Design review of a minibinder against a ferritin/DPS domain protein

The target is a ferritin/DPS domain-containing protein, from a family of helical bundles associated with iron storage and protection against oxidative stress.

Target sequence: MVSNSASGRRKKEVIMATPAINIGIEENARVEIADGVSRVLADSYSLYLKTHNFHWNVTGPMFNSLHNMFEEQYTELATAVDDIAERIRALGARAPGSYSEYAKLTSIPEESSTPDAQEMIRQLVTGHEIVARTAREVFATADEAHDEPTADLLTERMQLHEKTAWMLRSMLE

Starting binder, 74 residues: EGVFLKLFAGEITIEEMRRELKAFFERNRPYFEANPGLAEEFFDYFEKYLYRQDPERAEEFAREFREAYREFLS

Here is the predicted structure of the unmutated complex.
């Protein structure tokens, strides 16, 4: 891929970079939105790992029910992270895809031990609420730039996480 | 502590379930009144996991949930 020397004779030069993204959202706005959506991705992936961890490690009289519930939750998150990452790509940015990048971006604490079932539920409530808050913050950026597809995605994520958090919280009440 | 946690643990009597579900609906009244289909979503969400664990307990939950919701609406 080749060169842009700006000199006026280049109209017939043939080297073609990937065409610039031209979807009606300015580059500065796309970068800002993509940075925000990258935080949603990191939160979502972190919640996926935590939910997966709890699926493996939950014990006690609620094992069967929680084992299945956590599986459905992390399975949904696995699908969601793909959607979120692809939106970052559609905005023209690289989607972060490493544990070290996620650790720097996420607001969700890691769990490296094995809490009891009630504490697992408590942490998942917190995690779902964190993703909802991050999505809400990024929604404002997307909405300001008229990035309706990103705003739609974030609205769907807020709805899912808020409902899941409420259902998990009801188990603790 | 909550009714759904006790259900999953298998540590709740029918009398306790009735009392706790009634309290659950009252505690969340604004949400259920604002969203007529929400009670069914909530029921489906917990019933399917309970059913996998203990189908007989899931049937008890279904009866008690419906009774509590009917009372909440009256």
């Amino acid at each position: 891929m080749v060169s842009n020397s700006a000199s006026g004779r280049r109209k017939k030069e043939v080297i073609m970079a990937t065409p610039a993204i031209n979807i009606g959202i300015e580059e500065n706005a796309r970068v800002e939105i993509a940075d925000g959506v990258s935080r949603v991705l990191a939160d979502s992936y972190s919640l996926y790992l935590k939910t997966h961890n709890f699926h493996w490690n939950v014990t006690g009289p609620m094992f069967n029910s929680l084992h299945n519930m956590f599986e459905e939750q992390y399975t949904e998150l696995a699908t969601a992270v793909d959607d979120i990452a692809e939106r970052i790509r559609a905005l023209g940015a690289r989607a972060p895809g490493s544990y070290s990048e996620y650790a720097k971006l996420t607001s969700i604490p890691e769990e490296s031990s094995t809490p009891d079932a009630q504490e697992m539920i408590r942490q998942l409530v917190t995690g779902h609420e964190i993703v909802a808050r991050t999505a809400r913050e990024v929604f404002a950026t997307a909405d300001e730039a008229h990035d309706e597809p990103t705003a739609d995605l974030l609205t769907e994520r807020m709805q899912l996480h808020e409902k899941t958090a409420w259902m998990l919280r009801s188990m603790l009440e | 502590e909550g009714v759904f946690l006790k259900l999953f643990a298998g540590e709740i009597t029918i009398e306790e379930m009735r009392r706790e579900l009634k309290a659950f609906f009252e505690r969340n009244r604004p949400y259920f009144e604002a969203n007529p289909g929400l009670a069914e979503e909530f029921f489906d969400y917990f019933e399917k996991y309970l059913y996998r664990q203990d189908p007989e307990r899931a049937e008890e939950f279904a009866r008690e949930f419906r009774e509590a919701y009917r009372e909440f609406l009256s």

The site covers two helical stretches of the target, Asn64 to Gln73 and Lys163 to Leu172, along with Gln118, Ile121 and the loop residues Pro61, Met62 and Glu173. Its methionines and Trp166 offer nonpolar surface, while Glu72, Lys163 and Glu173 carry charge.

All structures and binding outcomes here are predicted by computation, and none has been measured. Each mutant is made from the best design so far, called the template, and compared with it. Mutations are always in the binder.

Mutant 1. Changing arginine 27 to leucine, in helix 2, leaves the prediction about level. Arg27 forms a salt bridge with the target's Glu173, whereas leucine finds no steady partner. The bridge seems dispensable here, perhaps because water competes for the charges. The template stays as it is.

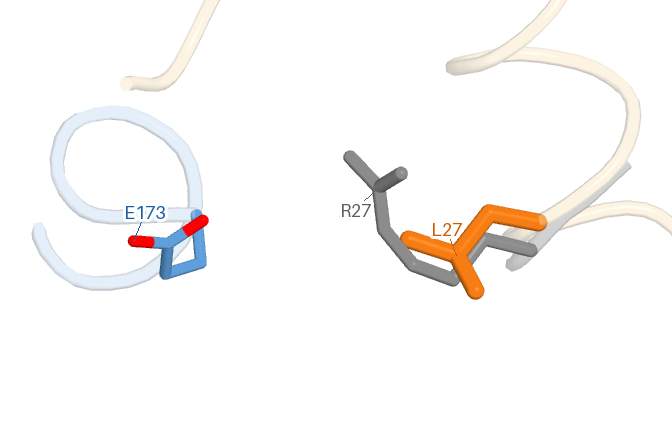
Arginine 27 to leucine beside the target's Glu173, with the old side chain gray, the new one orange and target residues blue. In every panel, a dashed line is a polar contact in that particular model; the description keeps to bonds found in a majority of the models.

Mutant 2. With phenylalanine 42 to aspartate, in helix 3, the design scores far below the template. Phe42 lies against the target's Trp166, Met167 and Ser170, and the mutant cannot be placed reliably. Burying a charge against this largely nonpolar patch is probably too costly.

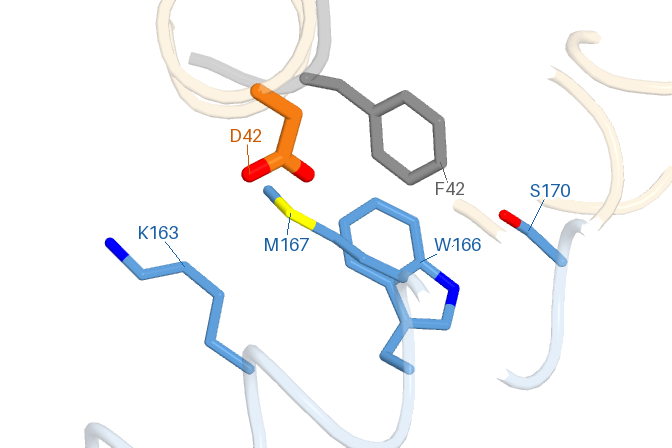
Phenylalanine 42 to aspartate, laid onto the template's pose, with the target's Lys163, Trp166, Met167 and Ser170.

Mutant 3. Phenylalanine 24 to leucine and leucine 38 to valine together come out far behind in the prediction. Phe24, in helix 2, only grazes the target's Trp166 and Ser170, while Leu38, in helix 3, rests on Trp166. With both shortened, the binding mode becomes uncertain. Either mutation could loosen the fit around the tryptophan or the binder's own core.

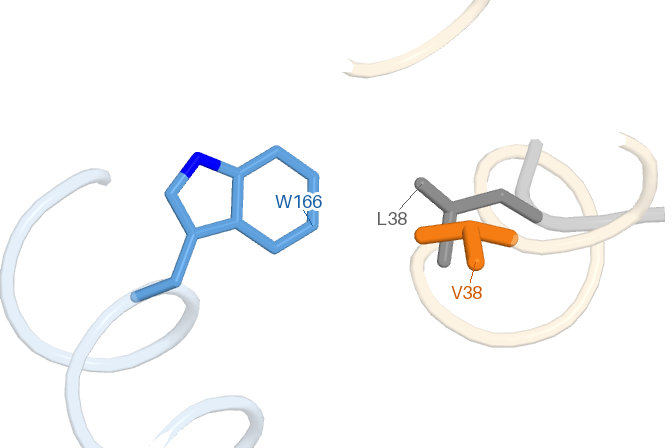
Leucine 38 to valine beside the target's Trp166.

Mutant 4. Tyrosine 45 to serine, in helix 3, is predicted to bind worse. The tyrosine covers the target's Met69 and Met167 and hydrogen-bonds to Gln73. The mutant has no dependable placement, plausibly because serine is too small to cover the methionines.

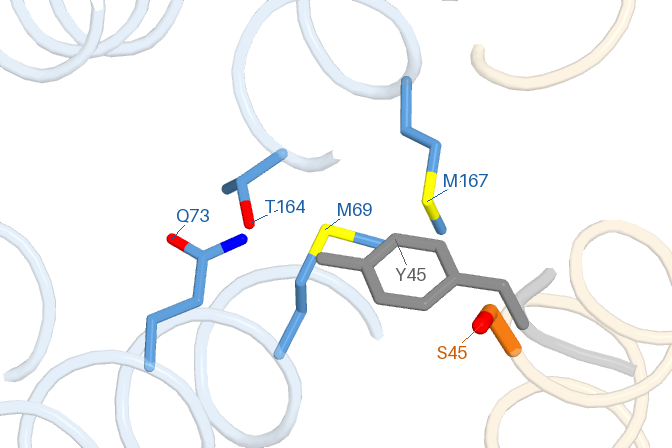
Tyrosine 45 to serine with the target's Met69, Gln73, Thr164 and Met167.

Mutant 5. Combining phenylalanine 4 to tyrosine, phenylalanine 8 to leucine and phenylalanine 32 to tyrosine scores far below the template. In helix 1, Phe4 meets the target's Ser170 and Met171, and Phe8 sits among Met62, Ser65, Leu66, Met69 and Met171. Phe32, in helix 2, touches Trp166. No clear arrangement emerges for the mutant. Shrinking Phe8 could leave a gap, but the added hydroxyls cannot be ruled out as the cause.

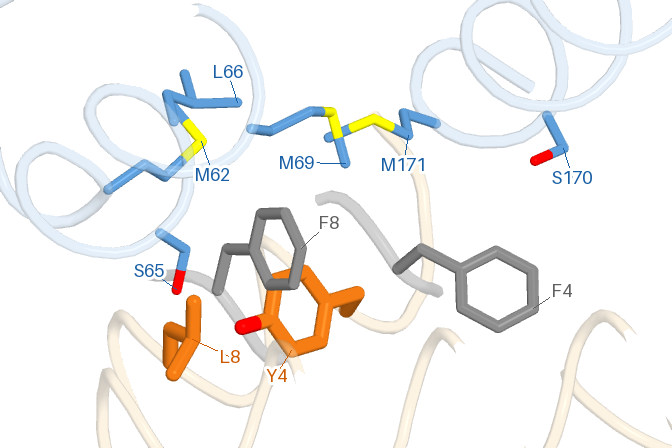
Phenylalanine 8 to leucine and phenylalanine 4 to tyrosine, laid onto the template's pose, with the target's Met62, Leu66, Met69, Ser170 and Met171.

Mutant 6. Alanine 9 to leucine, in helix 1, comes out behind in the prediction. Leucine keeps alanine's contact with the target's Pro61 and reaches Met62, but the binder's Phe8 loses Leu66 and its Arg27 loses the bridge to Glu173. The extra bulk may nudge the binder out of position.

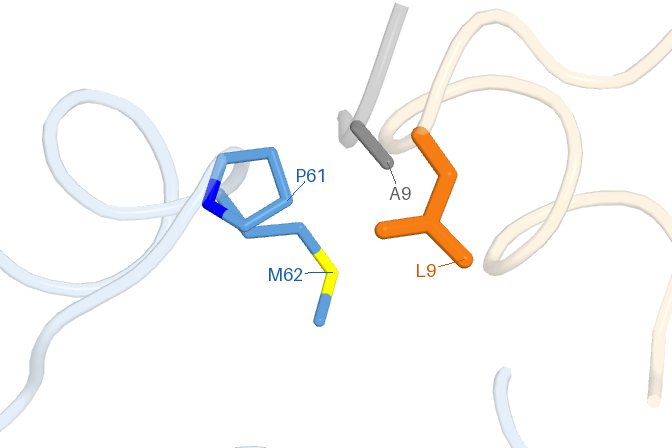
Alanine 9 to leucine beside the target's Pro61 and Met62.

Mutant 7. After tyrosine 49 to phenylalanine, in helix 3, the design is predicted to bind better. The ring stays against the target's Asn68, Met69 and Glu72, giving up a contact with Ser65 and a hydrogen bond to Glu72. The binder's Arg52 also loses its bridge to Glu72. The hydroxyl's bond may not repay the cost of shedding water. This mutant becomes the template.

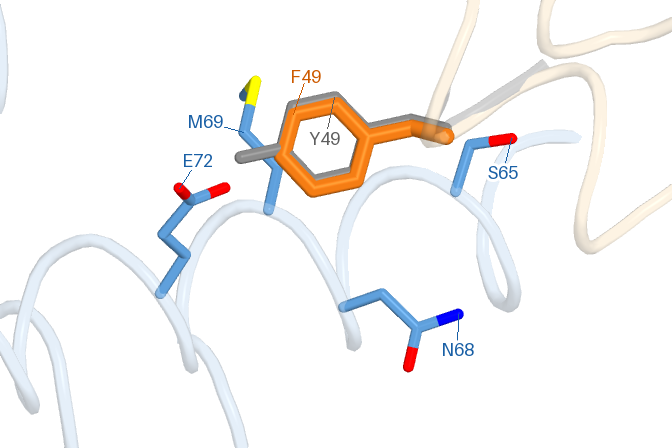
Tyrosine 49 to phenylalanine with the target's Ser65, Asn68, Met69 and Glu72.

Mutant 8. Glutamate 41 to phenylalanine, in helix 3, scores below the new template. A salt bridge with the target's Lys163 gives way to a ring lying along the lysine. That nonpolar contact appears to be a poor substitute for the opposite charge.

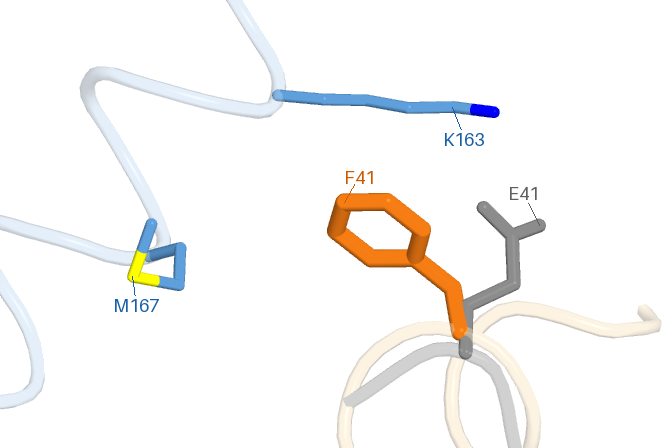
Glutamate 41 to phenylalanine with the target's Lys163 and Met167.

Mutant 9. Phenylalanine 42 to asparagine is predicted to bind far worse. The ring's contacts with the target's Trp166, Met167 and Ser170 go, and no reliable complex emerges. Since neutral asparagine fares like aspartate, charge alone is unlikely to be the trouble; the patch seems to disfavor small polar side chains.

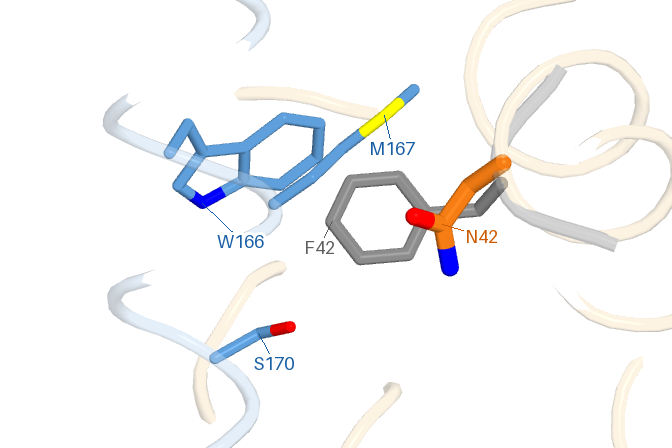
Phenylalanine 42 to asparagine, laid onto the template's pose, with the target's Trp166, Met167 and Ser170.

Mutant 10. The mutation of phenylalanine 49 to asparagine comes out behind in the prediction. Asparagine still reaches the target's Met69 but loses Asn68 and Glu72, and contacts shift around the binder's N-terminal end. Despite its polar neighbors, this position seems better served by a broad ring.

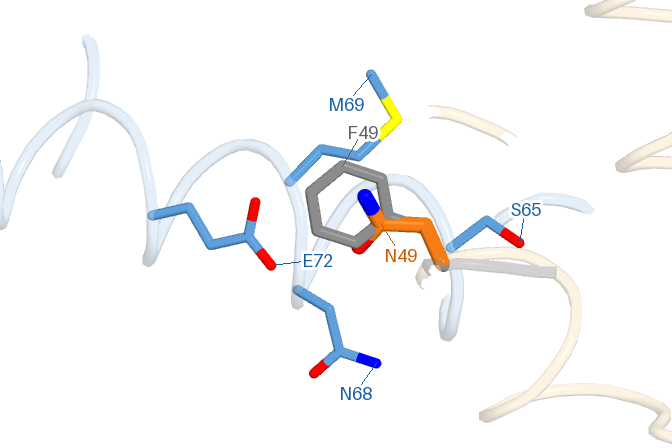
Phenylalanine 49 to asparagine with the target's Ser65, Asn68, Met69 and Glu72.

Mutant 11. Glycine 2 to asparagine, phenylalanine 24 to leucine and phenylalanine 46 to methionine jointly score far below the template. Gly2, in the N-terminal loop, makes a backbone hydrogen bond with the target's Met171, Phe24 brushes Ser170, and Phe46, in helix 3, lies against Met167 and Met171. The mutant's placement is unresolved. Leu24 also appears in mutant 3, which makes it suspect, but neither mutant isolates it.

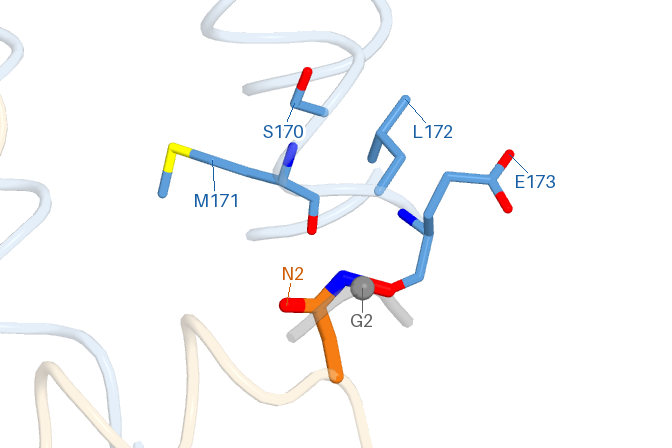
Glycine 2 to asparagine with the target's Ser170, Met171, Leu172 and Glu173.

Mutant 12. Pairing glutamate 1 to methionine with glycine 2 to serine comes out ahead in the prediction. Glu1 only skims the target, whereas Met1 settles against its Met62. Ser2 hydrogen-bonds to the backbone of the target's Met171 and touches both Met171 and Glu173. Either could help secure the binder's N-terminus, and both pass into the template.

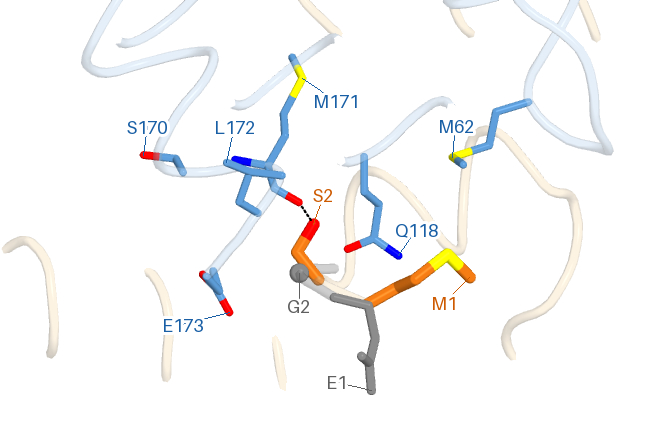
Glycine 2 to serine and glutamate 1 to methionine with the target's Met62, Gln118, Met171 and Glu173.

Mutant 13. With glutamate 20 to aspartate, tyrosine 31 to aspartate and tyrosine 45 to phenylalanine, the design scores above the template. In helix 2, position 20 has no steady target contact before or after, and position 31 keeps touching the target's Trp166. Phe45 still covers the target's Met69 and Met167 without the hydrogen bond to Gln73, while the binder's Met1 leaves Met62. Alongside mutant 4, this suggests that the ring at 45 matters more than the hydroxyl, though no single mutation can take the credit. All three are carried forward.

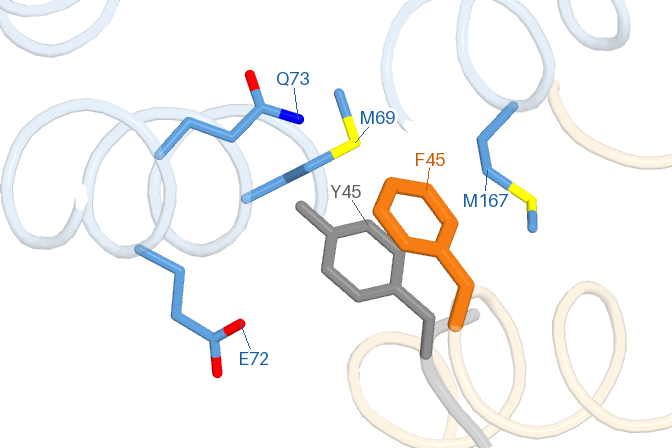
Tyrosine 45 to phenylalanine with the target's Met69, Glu72, Gln73 and Met167.

Mutant 14. Serine 2 to alanine is predicted to bind worse. Alanine touches the target's Met171, Leu172 and Glu173 but loses the hydrogen bond to the Met171 backbone. A methyl group apparently cannot replace that polar anchor.

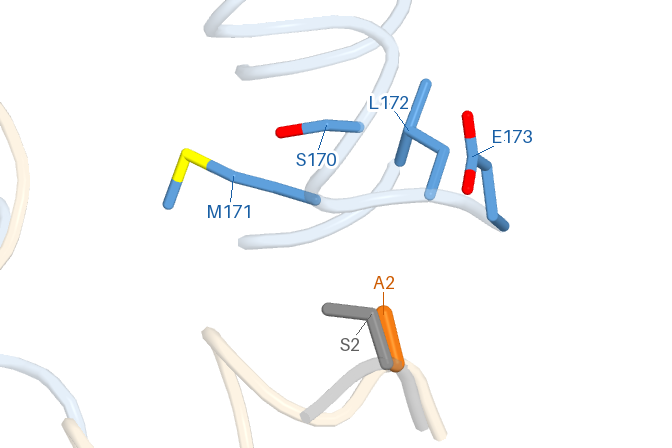
Serine 2 to alanine with the target's Ser170, Met171, Leu172 and Glu173.

Mutant 15. Serine 2 to glycine, phenylalanine 24 to tryptophan and aspartate 31 to arginine together score about even with the template. Gly2 loses serine's hydrogen bond and makes only glancing contact. Trp24 sits more fully against the target's Trp166 and Ser170, and Arg31 keeps touching Trp166. Gains around the target's tryptophan may offset a loss at the N-terminus. The template is unchanged.

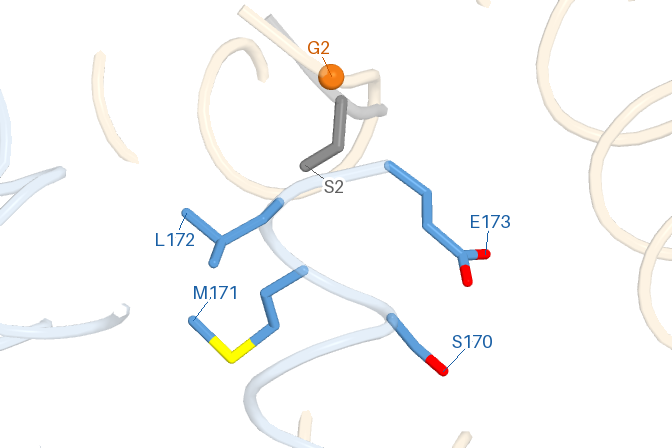
Serine 2 to glycine with the target's Ser170, Met171, Leu172 and Glu173.

Mutant 16. Changing phenylalanine 42 to valine comes out ahead in the prediction. Valine keeps the target's Trp166 and Met167 and gives up Ser170, while the binder's Phe24 and Asn28 gain contact with Trp166. Unlike aspartate and asparagine, valine keeps the spot nonpolar, and its smaller size may let helix 2 close in. Val42 joins the template.

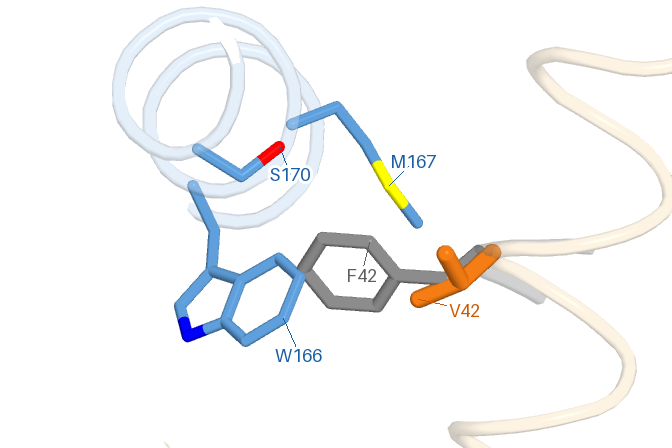
Phenylalanine 42 to valine with the target's Trp166, Met167 and Ser170.

Mutant 17. Phenylalanine 4 to leucine with glutamine 53 to lysine scores far below the template. Leu4 keeps the target's Ser170 and adds Met171, but Lys53, in helix 3, loses glutamine's hydrogen bond to Ser65 and finds no steady partner. The binder's Asn28 also loses its bond to Glu173. These losses may contribute, but the contacts do not fully explain so large a drop or single out either mutation.

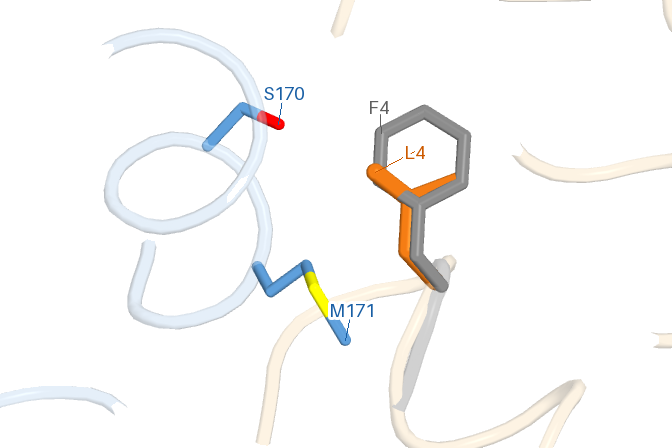
Phenylalanine 4 to leucine beside the target's Ser170 and Met171.

The best design overall is mutant 16, which scores far above the start and has a confidently modelled interface. It carries Met1, Ser2, Asp20, Asp31, Val42, Phe45 and Phe49.

Final sequence: MSVFLKLFAGEITIEEMRRDLKAFFERNRPDFEANPGLAEEVFDFFEKFLYRQDPERAEEFAREFREAYREFLS

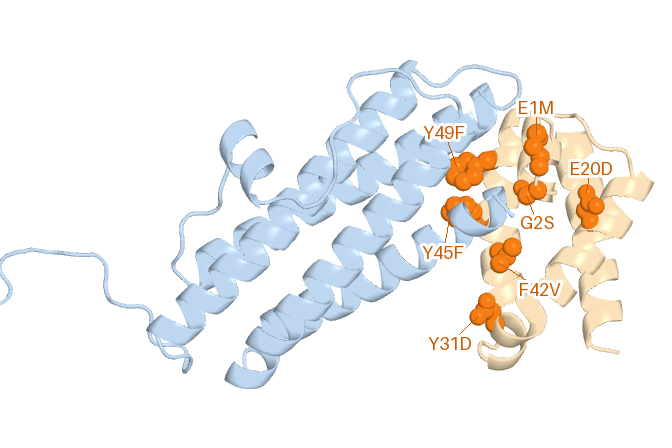
The final complex, with the target pale blue, the binder pale orange and side chains that differ from the start as orange spheres.

For this target, the predictions favor nonpolar cover over the methionines and Trp166. The binder's position 42 does best with compact valine against Trp166 and Met167, and positions 45 and 49 favor phenylalanine rings around Met69. Leu5, Phe8 and Phe46 meet the target's Met171, and Phe24 and Leu38 flank its Trp166. These are sensible to keep, as is Phe4, although none is tested alone.

Among polar contacts, the predictions favor serine at binder position 2 for the target's Met171 backbone and glutamate at 41 for its Lys163. The binder's Gln53, bonded to the target's Ser65, may also matter, while the bridge from Arg27 looks optional. The predictions disfavor small polar side chains at binder positions 42, 45 and 49, added bulk at 9, alanine at 2, and trading the charge at 41 for a ring.